User: How does a nanobody grip a surface that mixes exposed hydrophobic side chains with polar and charged ones? That is the problem at this site on a bacterial DUF600 family protein.

Target sequence: MTSPKDEIVFQIGNLIGQAANASVEHWDYAGFMFDTASKGGSSYLYTDGIRGSLETGNIRRELRQSFLRLRDLTQIAGDDPWIRCLAMIRFEDRALRMLFEFDDKSRWEIGPTNARDAYRIIVGDAFPEDFQ

Starting nanobody: QVQLVESGGGLVQAGGSLRLSCAASGSISSNNIMGWYRQAPGKQRELVAAITSFGLTNYADSVKGRFTLSRDNAKNTVYLQMNSLKPEDTAVYYCNVGWNNQYWGQGTQVTVSS

Folding the sequences together gives this model.
């Protein structure tokens, strides 16, 4: 029997991968960083280390609902829930990784001061073995 | 409408292997999820394995490491390789297409003798 948490993780991966396939013919990494404060986030698509555009507009509501449901299902009574989640797929082996941040409101925040390092920050956290 | 043709069930000794196939035809989206459920007598139907159009998989804990789901998008066909079969795997196996608008096959019996 699959757990409800596993089913939601599978659905998040399905939505991200569908969006990636609709955006480009070939991709190495696709992902989404969900921020609970904004109830939204940032999308990522990489081919050979180069960031492409991951079109999520048509799935953004379902992504948000799925991440919020995942938060409910991962909540442990008496503990603070996570505040940011990075979901990332590596196409090569179809690995889906979910990373949770509980304290640092700036984790995975990409802006002008670190934009050139975004690949290392985002993909490097999810798949550190690919950056050795 | 979606039509599903299942094959590959049968009787096998414990420790043996079977390969199930399901070919889907009709109006299915290229991004549709395909997979297998099973139902033993007196039990609820349970998910065995599901696969997205790009190859992401989800397996029931009871079959991880023993069963492998694969997909041929050109043929709209999924294959379930079942290895190290146990008597507890005895069930009718149903092919499934869709996540929200589910379509079901007629089922194929898998019987694993001790």
């Amino acid at each position: 029997m699959t757990s409800p948490k596993d089913e939601i993780v599978f659905q998040i991966g399905n939505l991200i991968g569908q969006a990636a396939n609709a955006s480009v013919e070939h991709w190495d990494y696709a992902g989404f960083m969900f921020d609970t404060a904004s109830k939204g986030g940032s999308s990522y698509l990489y081919t050979d280390g180069i960031r492409g555009s991951l079109e999520t507009g048509n799935i953004r509501r379902e992504l948000r609902q799925s991440f919020l449901r995942l938060r409910d299902l991962t909540q442990i009574a008496g503990d603070d829930p996570w505040i940011r989640c990075l979901a990332m797929i590596r196409f090569e082996d179809r690995a889906l990784r979910m990373l949770f941040e509980f304290d640092d409101k700036s984790r995975w925040e990409i802006g002008p001061t670190n934009a050139r390092d975004a690949y290392r920050i985002i993909v490097g956290d999810a798949f550190p073995e690919d950056f050795q | 409408q979606v039509q599903l043709v299942e094959s590959g069930g049968g009787l096998v000794q414990a420790g043996g292997s079977l390969r199930l196939s399901c070919a889907a035809s009709g109006s299915i989206s290229s991004n549709n999820i395909m997979g297998w459920y099973r139902q033993a007598p007196g039990k609820q139907r349970e998910l065995v394995a599901a696969i997205t159009s790009f190859g992401l998989t989800n397996y029931a804990d009871s079959v991880k490491g023993r069963f492998t789901l694969s997909r041929d998008n050109a043929k709209n066909t999924v294959y379930l390789q079942m290895n190290s079969l146990k008597p507890e795997d005895t069930a009718v196996y149903y092919c499934n297409v869709g996540w929200n608008n589910q379509y079901w096959g007629q089922g194929t019996q898998v019987t694993v003798s001790s």

Model: It has to cover the nonpolar patches without leaving polar groups stranded away from water. Every structure and outcome here comes from computation, not measurement, and numbering runs sequentially along each chain, with no antibody scheme.

The site is largely helical, running from the target's D6 and E7 past F10 to N21, with strand residues I89, R94 and L96 alongside. At the start, the binder's I33, A50, T52, L56, N58 and W99 surround the target's F10, while the binder's F54 lies against N14, G17 and I89.

User: What does I33V do in CDR1?

Model: It ranks about the same as the start, which stays in place. Isoleucine touches the target's F10 and N14, while valine, a carbon smaller, reaches only F10. That contact with N14 appears dispensable.

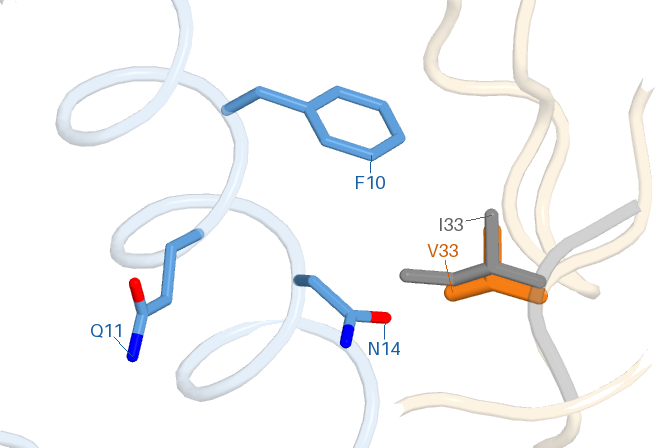
I33V beside F10, Q11 and N14, with the old side chain in gray, the new one in orange and target residues in blue. Each close-up shows one of several predicted models, with close polar atoms joined by dashes; the text counts only contacts that most of the models share.

User: And T52I, in CDR2?

Model: This variant ranks far worse. Threonine sits against the target's F10 and N14, but with isoleucine no reliable pose emerges. The extra bulk or the missing hydroxyl may be responsible.

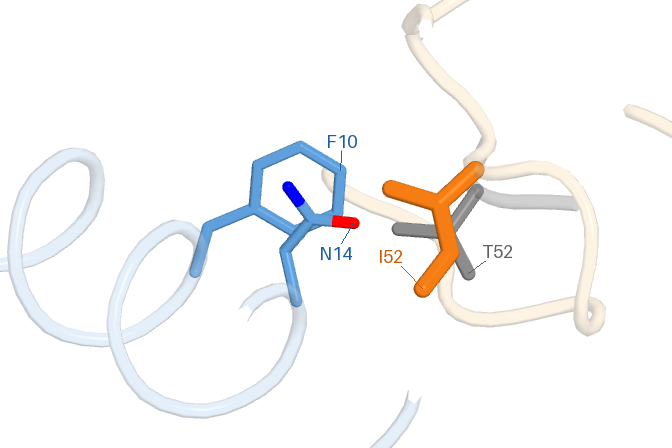
T52I laid onto the earlier design's pose, with the target's F10 and N14.

User: How does N100K fare in CDR3?

Model: It ranks better and becomes the best design so far. Asparagine has no consistent partner on the target, whereas the longer, positively charged lysine forms a salt bridge with E7, a plausible source of the gain. K100 is carried forward.

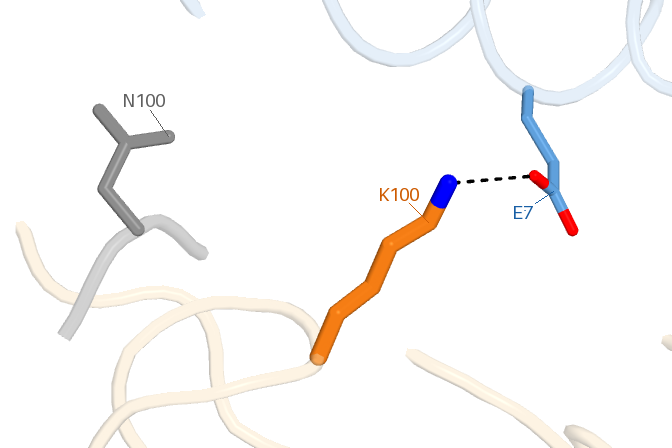
N100K with the target's E7, the old binder laid onto the new pose.

User: What about F54I, in CDR2?

Model: Against the N100K design, it ranks far worse. Phenylalanine covers the target's N14, G17 and I89 and makes a backbone hydrogen bond to R94, while the isoleucine variant cannot be placed with confidence. Glycine leaves an open patch on a helix, which a flat ring probably fits more closely than a branched chain does.

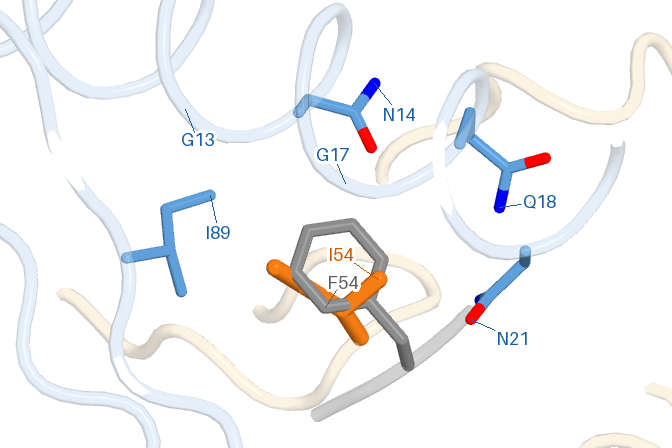
F54I near the target's G13, N14, G17, Q18, N21 and I89.

User: Suppose W99F and K100G are made together in CDR3?

Model: The ranking hardly moves, so neither is kept. Phenylalanine rests on the target's F10 as tryptophan does, and glycine gives up the salt bridge to E7. The contacts don't explain why that loss costs so little, which argues for caution about the bridge's importance.

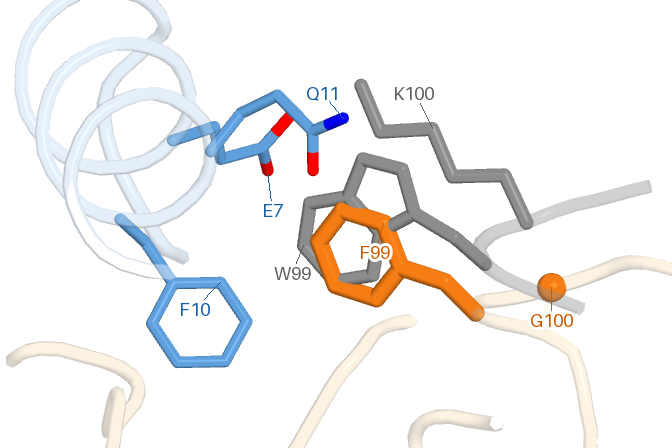
W99F and K100G with the target's E7, F10 and Q11.

User: What happens with F54G plus L56Y in CDR2?

Model: The pair ranks far worse and yields no trustworthy pose. Glycine removes the ring lying over the target's G17, and tyrosine is bulkier than the leucine nestled against F10, G13 and L96. Either substitution could be disruptive, and this variant cannot separate them.

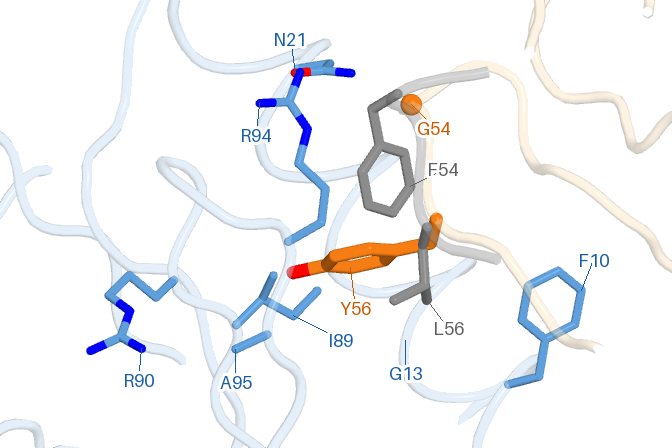
F54G and L56Y laid onto the earlier design's pose, with the target's F10, G13, N21, I89, R90, R94 and A95.

User: And I51L with T52I, in the same loop?

Model: That also ranks far worse than the best design so far. The binder's I51 only grazes the target's F10, while T52 contacts both F10 and N14, and the variant has no dependable pose. T52I does as much alone, so little can be concluded about I51L.

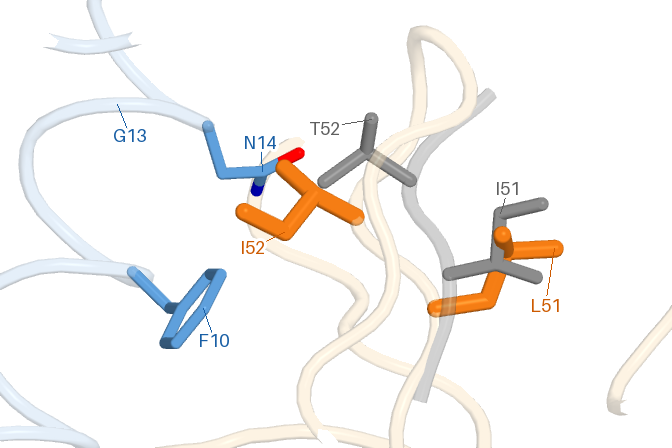
I51L and T52I near the target's F10, G13 and N14.

User: How does I33V combined with N58D, in CDR2, compare?

Model: It ranks worse. Both new side chains still touch the target's F10, but the binder's A60 loses its contact with M1, and K100 loses its salt bridge to E7. Since I33V alone made little difference, suspicion falls on the aspartate, whose negative charge may be repelled by the target's D6 and E7.

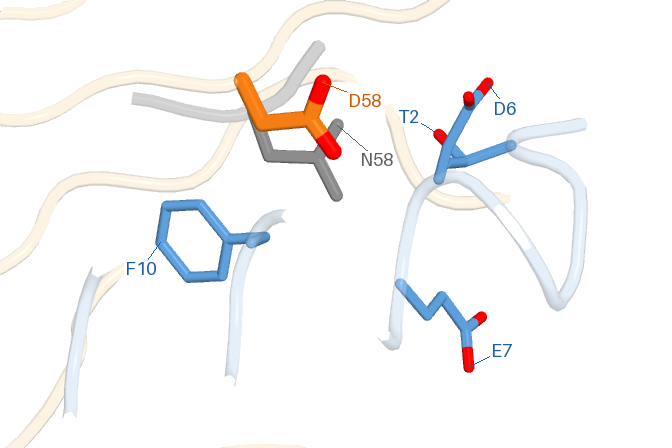
N58D with the target's T2, D6, E7 and F10.

User: What does I33N give?

Model: A variant that ranks far worse. Isoleucine's contacts with the target's F10 and N14 give way to an uncertain pose. Asparagine is of similar size but polar, so with valine tolerated, the likely requirement is a nonpolar side chain against the F10 ring.

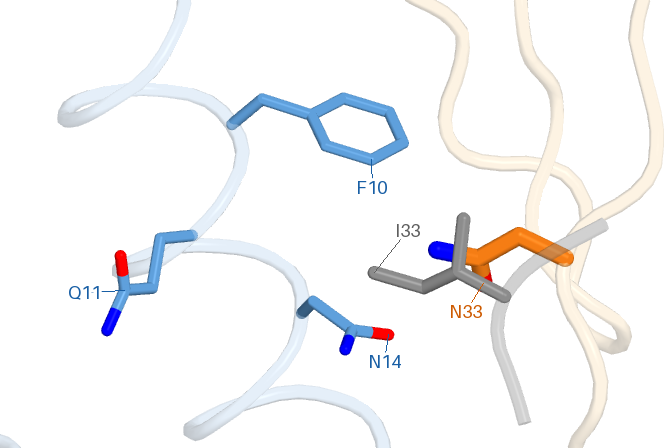
I33N beside the target's F10, Q11 and N14.

User: What about G55Q, in CDR2?

Model: Glutamine there ranks far worse. Glycine just brushes the target's R94, and glutamine lies more fully against it, so the contacts alone don't account for the drop. The loop may need a backbone shape that glycine adopts most easily.

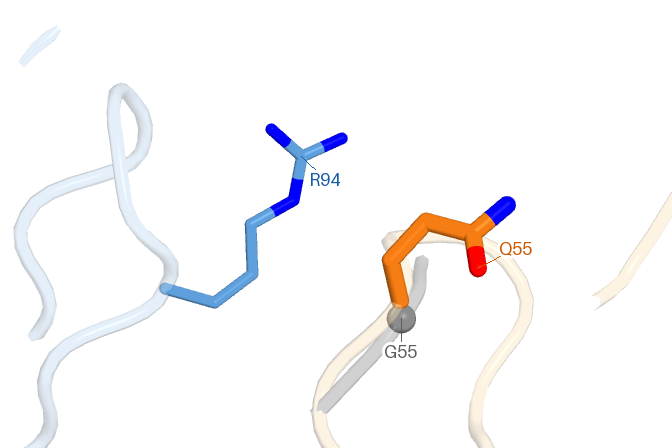
G55Q next to the target's R94.

User: And F54D?

Model: It ranks far worse, with no credible pose. A small charged group replaces the ring that covers the target's N14, G17 and I89, and it would be costly to bury there. Isoleucine, aspartate and, in a pair, glycine all fare poorly, suggesting that the position needs a broad aromatic face.

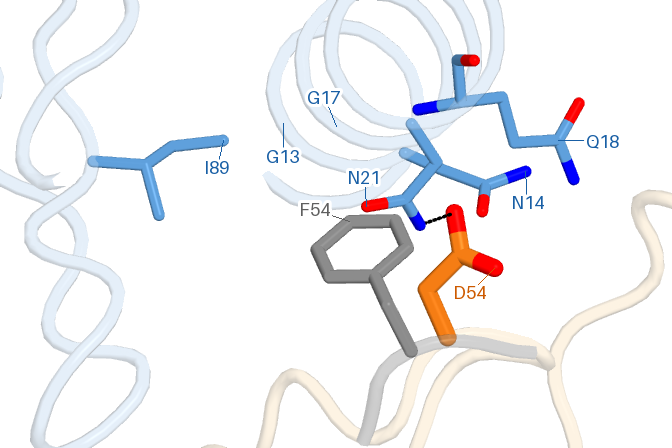
F54D near the target's G13, N14, G17, Q18, N21 and I89.

User: How does I33V do together with N58L?

Model: This variant ranks far better and takes over as the best design so far, carrying both substitutions forward with K100. Valine keeps the contact with the target's F10 and drops N14. Where asparagine touches only F10, leucine reaches T2, D6, E7 and F10, and the binder's D61 gains a backbone-to-backbone hydrogen bond with the target's M1.

N58L is never tried alone, but I33V by itself changed little, so leucine is the likelier cause. It can cover the ring and the carbon portions of the acidic side chains without adding the charge that aspartate brings.

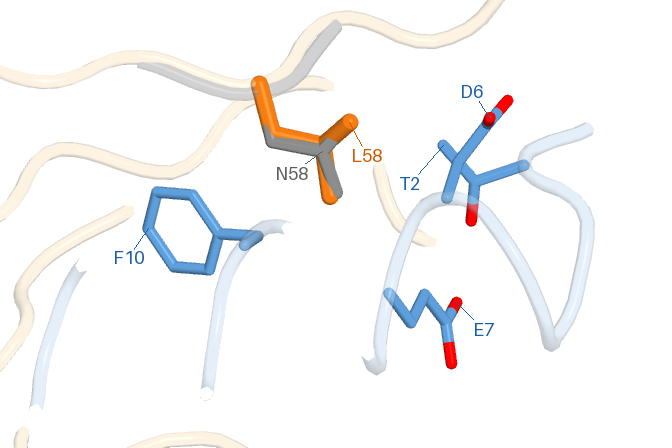
N58L with the target's T2, D6, E7 and F10.

User: What does L56K do on that background?

Model: It ranks far worse. Leucine fits against the target's F10, G13 and L96, whereas lysine lies along R94 and hydrogen bonds to its backbone. The binder's F54 also trades its contact with N14 for one with G13. The new bond apparently cannot make up for the lost hydrophobic packing.

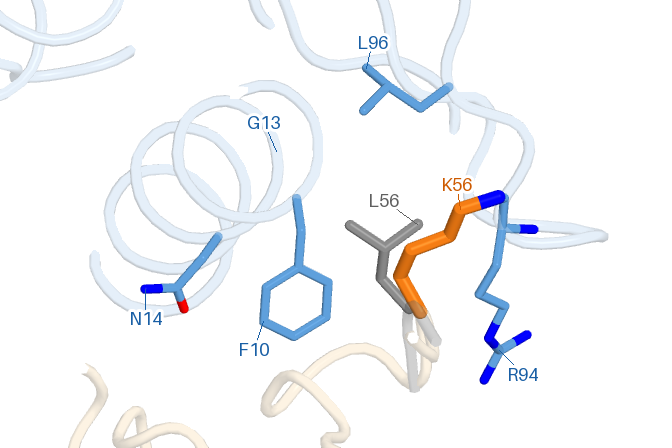
L56K with the target's F10, G13, N14, R94 and L96.

User: And Y59S, in CDR2?

Model: The ranking is essentially unchanged, and tyrosine stays. Either residue makes only glancing contact with the target's T2, so this side chain seems to contribute little to the interface.

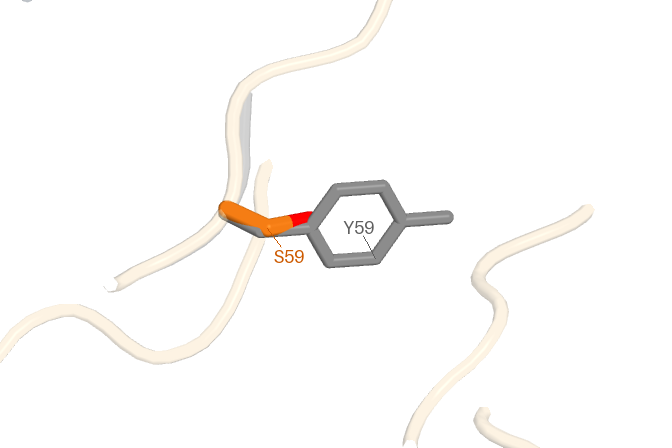
Y59S, with no target residue close enough to be drawn.

User: What about W99F by itself?

Model: It ranks level with the best design so far and is not adopted. In this design tryptophan touches the target's E7 as well as F10, and phenylalanine keeps both contacts. A single ring appears to be enough.

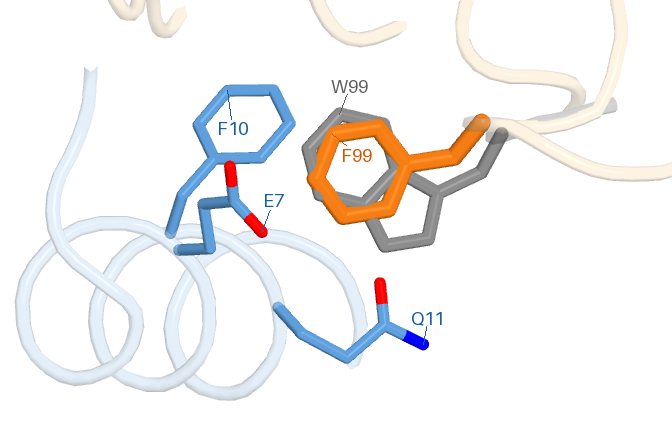
W99F with the target's E7, F10 and Q11.

User: Which design comes out best overall?

Model: The one with I33V, N58L and N100K. It ranks far better than the start, and its interface is predicted with confidence, though whether it really binds is unknown.

Final nanobody: QVQLVESGGGLVQAGGSLRLSCAASGSISSNNVMGWYRQAPGKQRELVAAITSFGLTLYADSVKGRFTLSRDNAKNTVYLQMNSLKPEDTAVYYCNVGWKNQYWGQGTQVTVSS

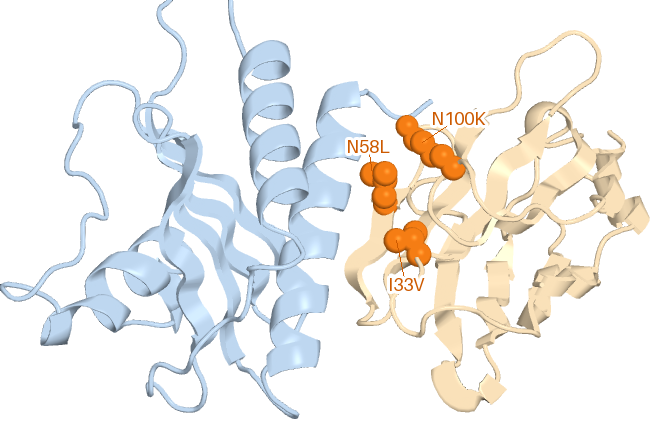
The whole final complex, with the target in pale blue, the binder in pale orange and the side chains that differ from the start as orange spheres.

User: So what does this target want from a binder?

Model: The predictions favor a close-fitting, mostly nonpolar collar around the target's F10. On the binder, that means valine or isoleucine at 33, leucine at 56 and 58, and tryptophan or phenylalanine at 99, with A50 and T52 alongside. Leucine at 58, reaching toward the target's T2, D6 and E7, accompanies the largest predicted gain.

They also favor keeping the binder's T52, F54 and G55, with the F54 ring lying over the target's N14, G17 and I89. Lysine at 100 pairs with the target's E7 and appears helpful, though one variant loses it without clear cost. Position 59 tolerates serine as well as tyrosine.

What the predictions disfavor is asparagine at 33, isoleucine at 52, losing the ring at 54, glutamine at 55, lysine at 56 and, probably, negative charge at 58. Here a new contact or hydrogen bond is not expected to compensate for disturbing the fit of CDR2.